The target is a cytochrome c domain-containing protein from Alphaproteobacteria, and the sequence shown may represent a single domain of it. Its binding site combines several helical segments with loops toward the N-terminus.

Target sequence: MALAMAASTGPALAEPRSSPVEQCAYCHGEDGIARDTEVPHLAGQNEKYLFNQMMAFRAGKRPHKEMRFMARHMTVQEVAAIAAYYAALPPR

The binder is a nanobody (VHH) of 121 residues.

Starting design: QVQLVESGGGMVQPGGSLRLSCAASGFTFSSYAESWVRRAPGKGPEWVSYISLKSGYTDYADSVKGRFTISRDNAKNTLYLQMNSLKPEDTALYYCARVKITPRNYYDDIWGQGTQVTVSS

The two are predicted to dock like this:
């Protein structure tokens, strides 16, 4: 099994989990390059900044109706995954 | 050659401490989140801890919170797990793992060979 899947070579197979990023990509792009001039690019932004802004939306501290709606029910783990994904992308 | 190599395991009495290291090579370490996962005898993998690309976010399983500390040194391509106040139930083979996140799913896409931690009573 070491070569069979998800590049796992250890004693356990990696099992994919549903990613929170898909929801974000609808507006911000899978590549983090938004196609709407009112939506910011996320690609390559500082991971801590992205995380902190999502947490601010989630807590209601940063105004933006759509982003607060999106962030309201995300777990901290999901926010962390989103921030990591976009921070690792090549910036524009 | 993408590789993760764990070290620092051993035998320790309950209440003791160990520091695990994970050396990464063959990829841009600072571009990936990392995790520690453990597998106790006869059990499936149990997530232990997570650290973001630049250490801005860390998280822990409830069973280890307050006792374990994850950290990373991106200049040395090394991930760490400081384990304090160890208990017999912490006995396991400990793996570091590279976290791959895609728009549809995320998972640990590579694992090291593991380092054994045994907390003897």
């Amino acid at each position: 099994m070491a070569l069979a899947m998800a590049a796992s070579t250890g004693p356990a197979l990696a099992e994919p989990r549903s990613s929170p990023v898909e929801q974000c990509a609808y507006c911000h792009g899978e590549d983090g390059i938004a196609r709407d001039t009112e939506v910011p690019h996320l690609a390559g932004q500082n991971e801590k900044y992205l995380f902190n802004q999502m947490m601010a939306f989630r807590a209601g501290k940063r105004p933006h109706k759509e982003m607060r709606f999106m962030a309201r029910h995300m777990t901290v783990q999901e926010v962390a995954a989103i921030a990591a994904y976009y921070a690792a992308l090549p910036p524009r | 050659q993408v590789q993760l190599v764990e070290s620092g395991g051993g035998m320790v009495q309950p209440g003791g401490s160990l520091r695990l290291s994970c050396a990464a090579s063959g990829f841009t370490f600072s571009s990936y989140a990392e995790s520690w996962v453990r597998r106790a005898p006869g059990k499936g993998p149990e997530w232990v801890s997570y650290i973001s690309l630049k250490s801005g976010y860390t998280d822990y399983a409830d069973s280890v919170k307050g006792r374990f500390t994850i950290s990373r040194d991106n200049a040395k391509n090394t991930l760490y797990l400081q384990m304090n106040s160890l208990k017999p139930e912490d006995t396991a083979l400990y793996y570091c793992a590279r976290v791959k996140i895609t728009p549809r799913n995320y998972y640990d896409d590579i694992w090291g060979q593991g380092t054994q931690v045994t907390v003897s009573s």

All structures and outcomes described here come from computation, and none was measured experimentally. Residues are numbered sequentially along each chain, not by an antibody scheme. Each step makes one edit to the binder and is compared with its parent, the best design up to that point.

## Step 1: Ser52Lys

For binding to the target, Ser52Lys is predicted to be detrimental. In the parent, Ser52 of CDR2 forms a hydrogen bond with target Glu47, whereas the lysine variant cannot be placed reliably on the target. Although lysine complements glutamate in charge, it may be too long for a site that suits a small hydroxyl group. Ser52 is retained.

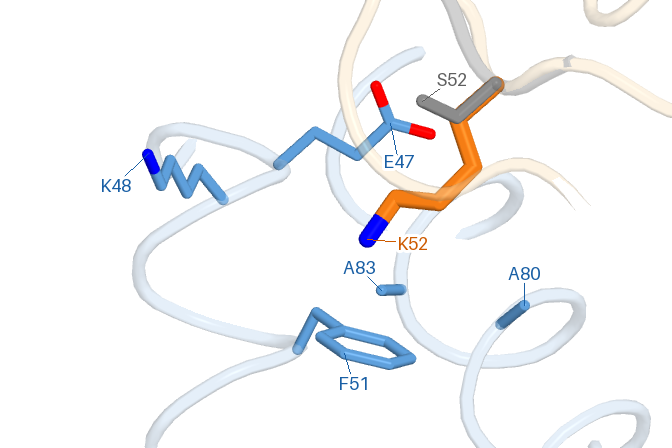
Ser52Lys, laid onto the parent's pose near target Glu47, Lys48 and Phe51, with the old side chain in gray, the new one in orange and target residues in blue. These views use one predicted model apiece and draw its polar contacts as dashes; a bond that most other predictions lack is treated as absent in the text.

## Step 2: Leu53Ile

With Leu53Ile in place, the nanobody is expected to bind the target less well. Leu53 in CDR2 lies against target Glu47, Ala84, Ala87 and Ala88, and its backbone hydrogen-bonds to Glu47. The variant yields no dependable model of the complex. Because the two side chains are isomers, shape is the likely cause, with isoleucine branching closer to the backbone. The edit is dropped.

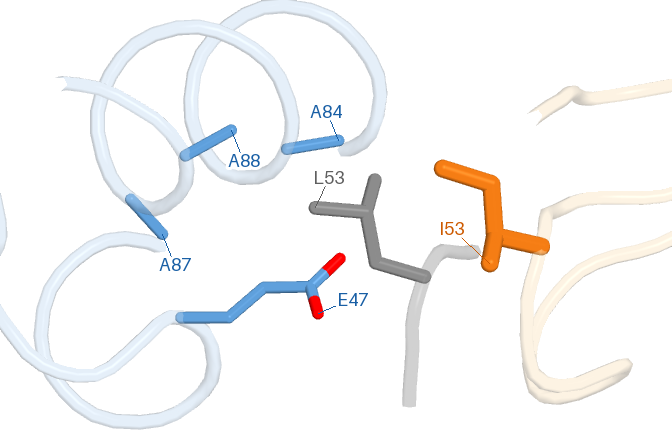
Leu53Ile beside target Glu47, Ala84, Ala87 and Ala88.

## Step 3: Pro103Thr

With Pro103Thr, predicted binding stays about level. Pro103 in CDR3 rests on target Glu30 and Tyr85 and shares a main-chain hydrogen bond with target Glu22. Threonine keeps that bond and the Glu30 contact, and touches target Val21 and Glu22 in place of Tyr85. The exchange appears roughly even, and the parent stands.

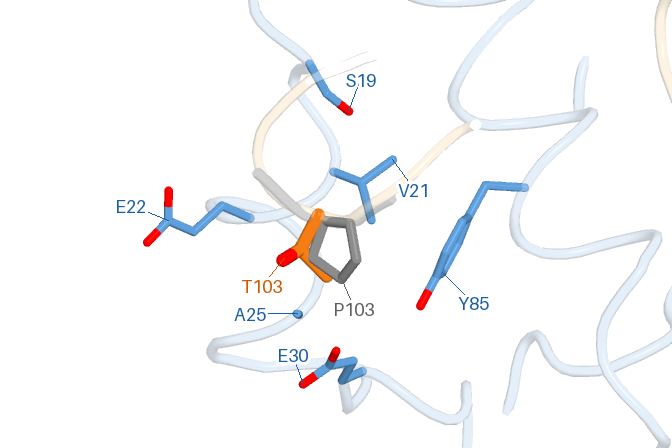
Pro103Thr among target Val21, Glu22, Glu30 and Tyr85.

## Step 4: Tyr57Thr

Introduced into this binder, Tyr57Thr is a predicted setback for binding. Tyr57 in CDR2 covers a hydrophobic patch formed by target Phe51, Val76 and Ala80. With threonine, no convincing bound arrangement emerges, plausibly because the short side chain cannot span the patch. Tyrosine stays.

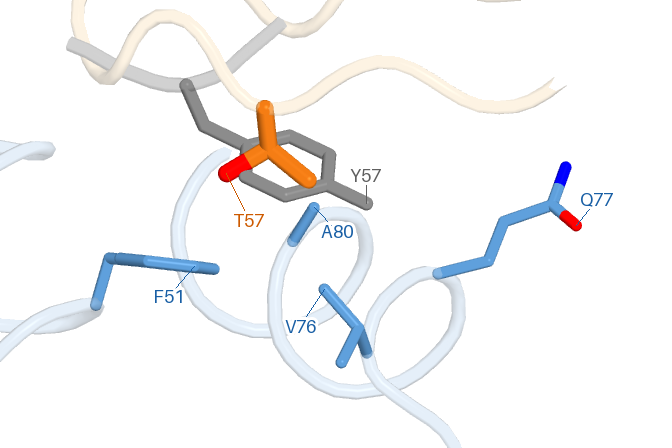
Tyr57Thr with target Phe51, Val76, Gln77 and Ala80.

## Step 5: Lys54Asp

Swapping in Lys54Asp is predicted to make the nanobody a far stronger binder. Lys54 in CDR2 engages target Glu47 through a backbone hydrogen bond. Aspartate preserves this bond, packs against Glu47 and adds a hydrogen bond to the backbone of target Lys48. Elsewhere, binder Asp108 comes into contact with target Leu13.

A short carboxylate is a good acceptor for a backbone amide, and the added interactions apparently outweigh the cost of placing a negative charge close to target Glu47. This variant becomes the parent.

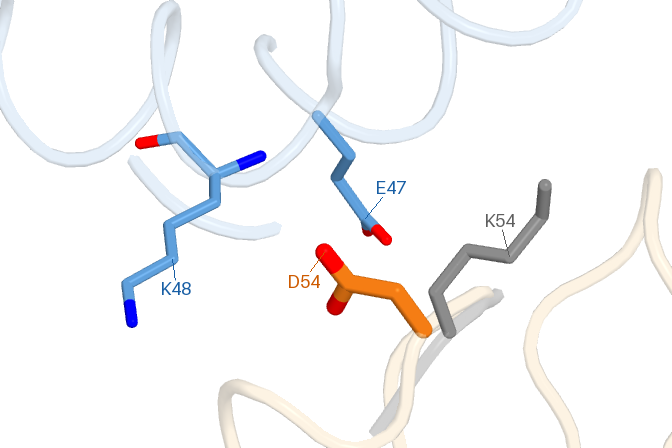
Lys54Asp next to target Glu47 and Lys48.

## Step 6: Tyr50Ile

Under Tyr50Ile, the computed affinity moves sharply downward. Tyr50 in CDR2 only grazes target Ala80 and Ala84, yet the isoleucine variant has no well-defined position on the target. Such light contacts do not explain so large a loss, though the ring might support the neighbouring binder loops. The edit is not kept.

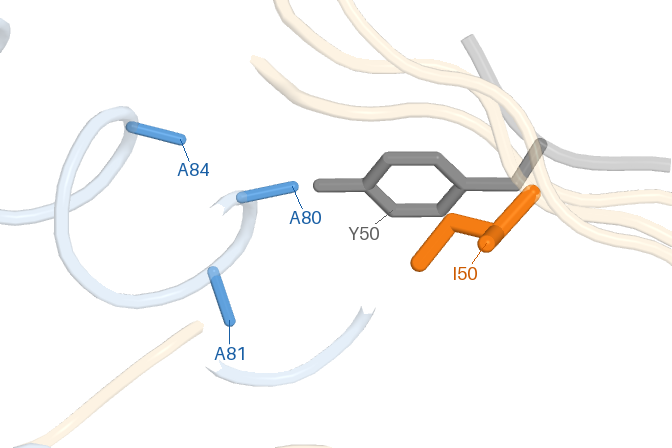
Tyr50Ile near target Ala80, Ala81 and Ala84.

## Step 7: Tyr106Ile

Tyr106Ile is modelled as beneficial for binding. Tyr106 in CDR3 contacts target Arg17, Ser19 and Ala81, and its main chain hydrogen-bonds to that of Arg17. Isoleucine retains all of this except the Ala81 contact. No new interaction accounts for the gain, but a more compact hydrophobic side chain may sit more easily against the target loop. The edit is carried forward, giving a Lys54Asp/Tyr106Ile parent.

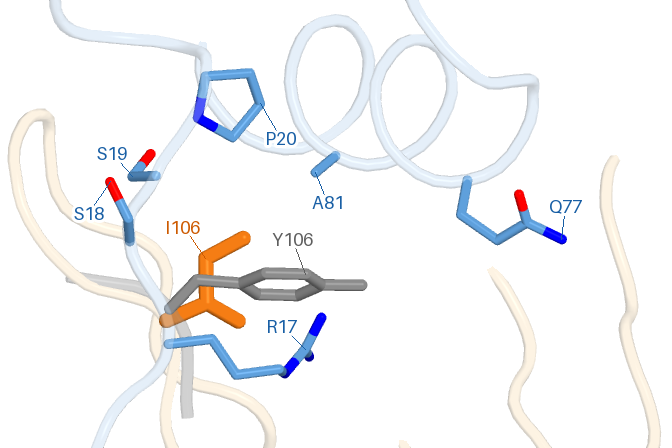
Tyr106Ile alongside target Arg17, Ser18, Ser19 and Ala81.

## Step 8: Arg104Lys

Carrying Arg104Lys, the nanobody is expected to bind about as well as its parent. Arg104 in CDR3 forms a salt bridge with target Glu30 in the parent, having paired with target Glu22 in the starting design. Lysine packs against Glu22, forms a salt bridge with it and keeps the main-chain hydrogen bond to target Ser19. Either cation seems able to find an acidic partner here. Arginine remains.

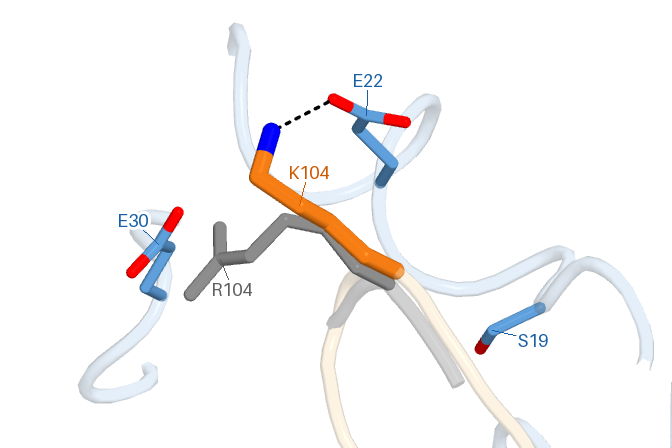
Arg104Lys with target Ser19, Glu22 and Glu30.

## Step 9: Asn105Thr

With Asn105Thr in place, modelled binding is essentially unchanged. Both side chains at this CDR3 position lean on target Pro16, which suggests that the contact does not require an amide. Elsewhere, binder Arg39 gains a hydrogen bond to the backbone of target Ala12, while binder Leu53 loses touch with target Ala88. The parent is kept.

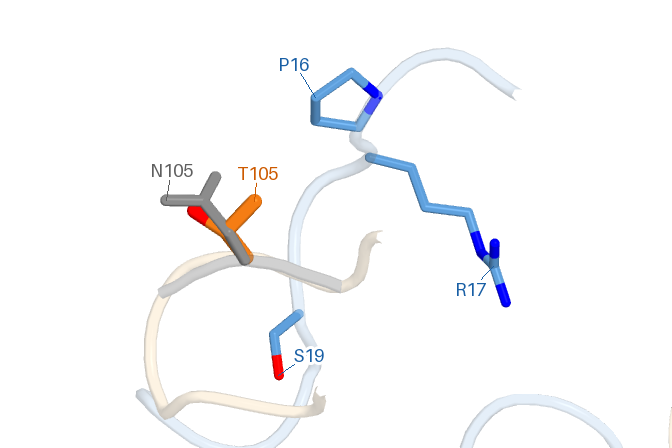
Asn105Thr beside target Pro16, Arg17 and Ser19.

## Step 10: Ile106Thr

In this binder, Ile106Thr is computed to be a setback for binding. Threonine maintains the main-chain hydrogen bond with target Arg17, but the packing of isoleucine against target Arg17 and Ser19 disappears and the binder shifts. Since tyrosine also supplied that packing, threonine is probably too small or too polar to do so. Ile106 stays.

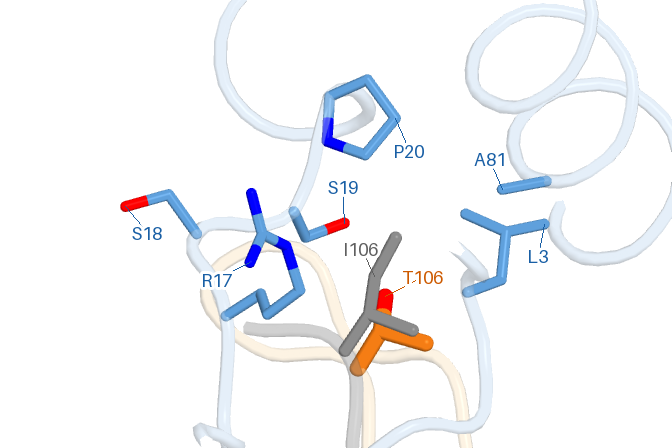
Ile106Thr near target Arg17, Ser18, Ser19 and Pro20.

## Step 11: Tyr57Leu

Swapping in Tyr57Leu leaves a much weaker binder in the prediction. Where tyrosine reaches target Phe51, Val76 and Ala80, leucine meets only Ala80. The hydrogen bond from binder Asp54 to target Lys48 is also lost, as is the contact of binder Tyr95 with target Pro11. Hydrophobicity alone seems insufficient without the ring's reach, and the edit is discarded.

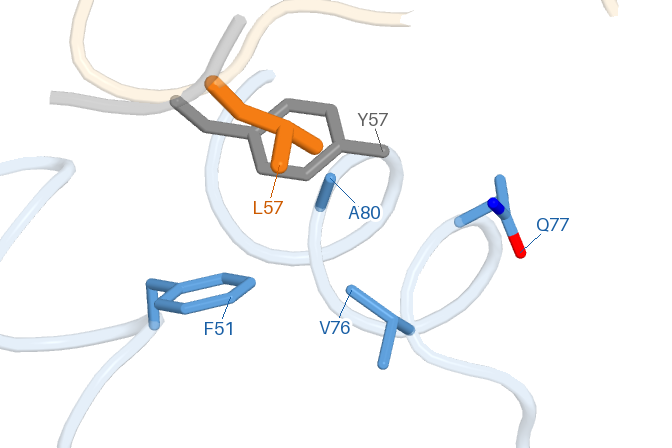
Tyr57Leu with target Phe51, Val76, Gln77 and Ala80.

## Step 12: Asp108Phe

Under Asp108Phe, predicted affinity hardly moves. Asp108 in CDR3 has no consistent target contact in the current parent, whereas phenylalanine settles against target Met5 and Ala6. The binder also repositions, separating its Tyr95 from target Pro11 and losing the packing of its Ile106 on target Arg17. These gains and losses may cancel, and Asp108 is retained.

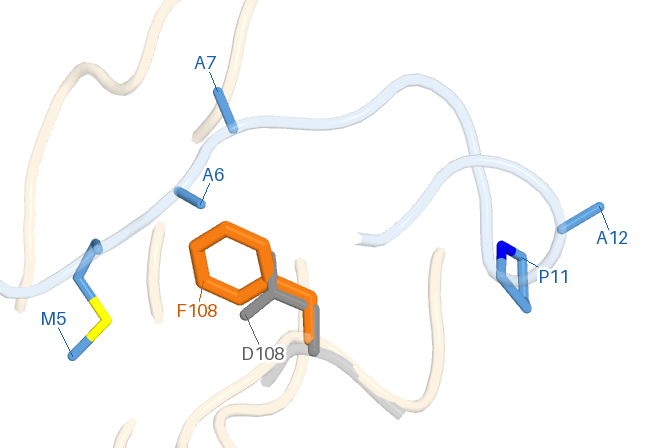
Asp108Phe near target Met5, Ala6 and Pro11.

## Step 13: Thr102Ile

For binding to the target, Thr102Ile is predicted to be strongly detrimental. Both residues at this CDR3 position form a backbone hydrogen bond to target Ser19, so the contacts leave the result unexplained. One possibility is that the threonine hydroxyl or its smaller size helps maintain the loop's shape. The parent is unchanged.

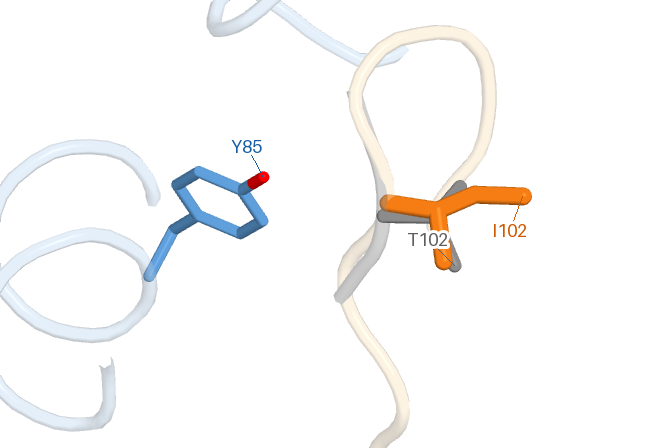
Thr102Ile shown with target Tyr85.

## Step 14: Leu53Tyr

With Leu53Tyr, the nanobody is expected to bind far less well. The parent's leucine fits against target Glu47, Ala84 and Ala88, with its backbone bonded to Glu47, but the tyrosine variant gives no trustworthy placement. The ring is probably too bulky for this helical surface. Together with Leu53Ile, the result suggests a position sensitive to both size and shape. Leucine is kept.

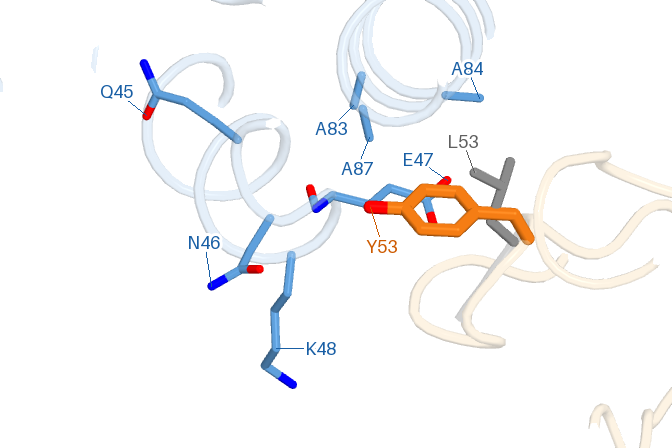
Leu53Tyr, laid onto the parent's pose, among target Glu47, Lys48, Ala84 and Ala87.

## Step 15: Tyr57Val

With Tyr57Val in place, computed binding falls steeply. Valine still touches target Phe51 and Ala80 but misses Val76, and binder Asp54 loses its hydrogen bond to the backbone of target Lys48. Threonine, leucine and valine all fall short of tyrosine, consistent with a need for a broad ring across this patch. The edit is dropped.

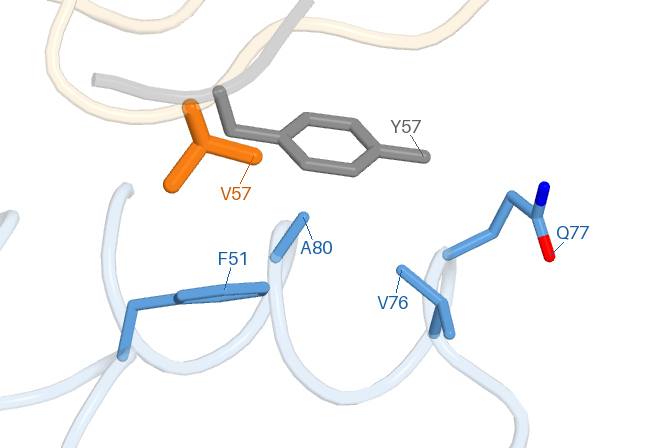
Tyr57Val beside target Phe51, Val76, Gln77 and Ala80.

## Step 16: Ile101Met

Introducing Ile101Met sets predicted binding back. Ile101 in CDR3 sits against target Ala81 and Tyr85, and methionine extends this to Ala84. However, the binder shifts, and its Tyr95, Pro103 and Trp111 lose contact with target Pro11, Val21 and Gly10, respectively. The longer side chain seems to gain local packing at the expense of the wider fit. Isoleucine remains.

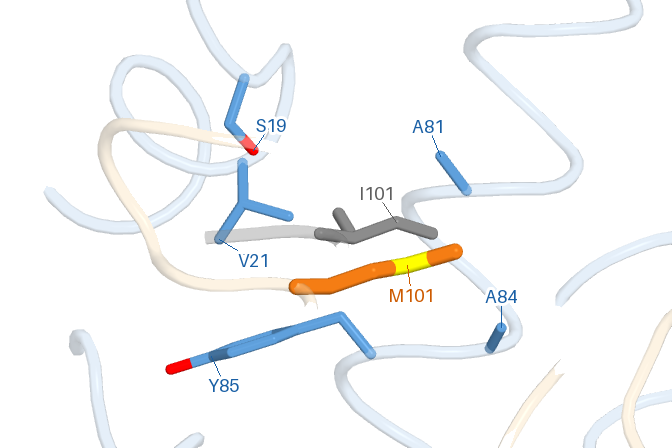
Ile101Met among target Val21, Ala81, Ala84 and Tyr85.

## Step 17: Asp59Leu

Swapping in Asp59Leu is expected to give a far weaker binder. Asp59 in CDR2 hydrogen-bonds to target Gln77, whereas the nonpolar leucine rests on target Val76 and the binding geometry changes. Binder Tyr57 gains packing and a hydrogen bond with target Glu47, plus a hydrogen bond to the backbone of target Ala80. Meanwhile, binder Leu53 loses its backbone bond to target Glu47 and its packing on Glu47 and Ala84. The aspartate's polar contact may therefore help keep CDR2 aligned, and it is retained.

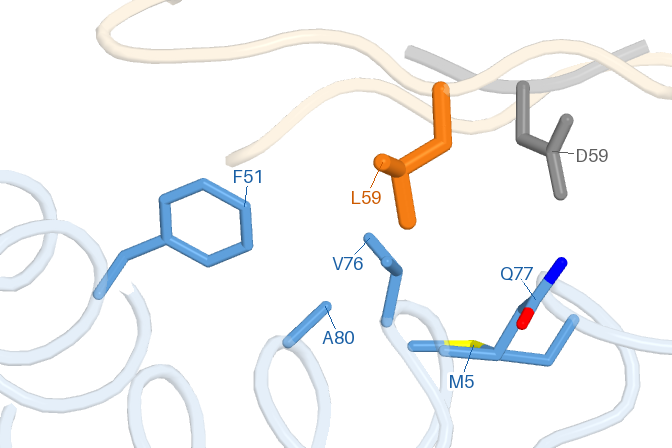
Asp59Leu near target Phe51, Val76, Gln77 and Ala80.

## Final design

The best design overall is Lys54Asp/Tyr106Ile. It is predicted to bind far better than the starting design, and its interface is modelled with moderate confidence.

Final sequence: QVQLVESGGGMVQPGGSLRLSCAASGFTFSSYAESWVRRAPGKGPEWVSYISLDSGYTDYADSVKGRFTISRDNAKNTLYLQMNSLKPEDTALYYCARVKITPRNIYDDIWGQGTQVTVSS

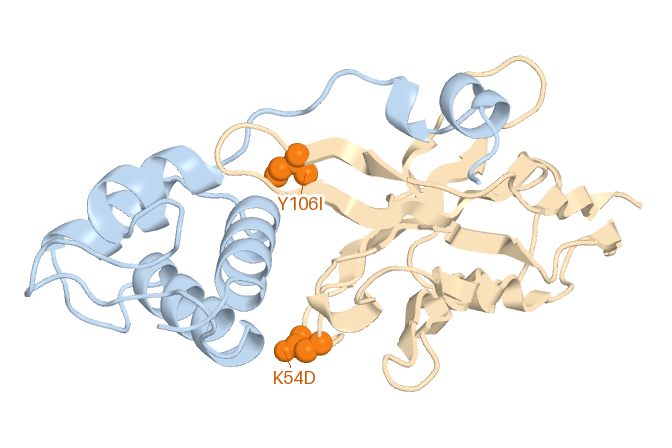
The final complex, with the target in pale blue, the binder in pale orange and the Lys54Asp/Tyr106Ile side chains as orange spheres.

## What the target wants from a binder

In CDR2, the predictions favor closely fitted hydrophobic residues flanked by short polar ones. Binder Leu53 suits the surface around target Glu47, Ala84 and Ala88, and binder Tyr57 spans target Phe51, Val76 and Ala80. Aspartates at binder positions 54 and 59 supply hydrogen bonds to the target's Lys48 backbone and Gln77, respectively.

In CDR3, the favored design forms backbone hydrogen bonds with target Arg17, Ser19 and Glu22, supported by isoleucines at binder positions 101 and 106. Arginine or lysine at 104 can pair with a target glutamate, and there is latitude for threonine at 103 or 105 and phenylalanine at 108. Binder framework residues Val37, Pro45, Tyr95 and Trp111 also gather around target Pro11, although no edit tests them.

The predictions argue most strongly against aliphatic replacements for binder Tyr50, Tyr57, Asp59 and Thr102, and against tyrosine at 53. They also disfavor lysine at 52, isoleucine at 53, methionine at 101 and threonine at 106. Overall, they favor side chains that match the local shape and preserve the surrounding contacts over those that simply add hydrophobic surface.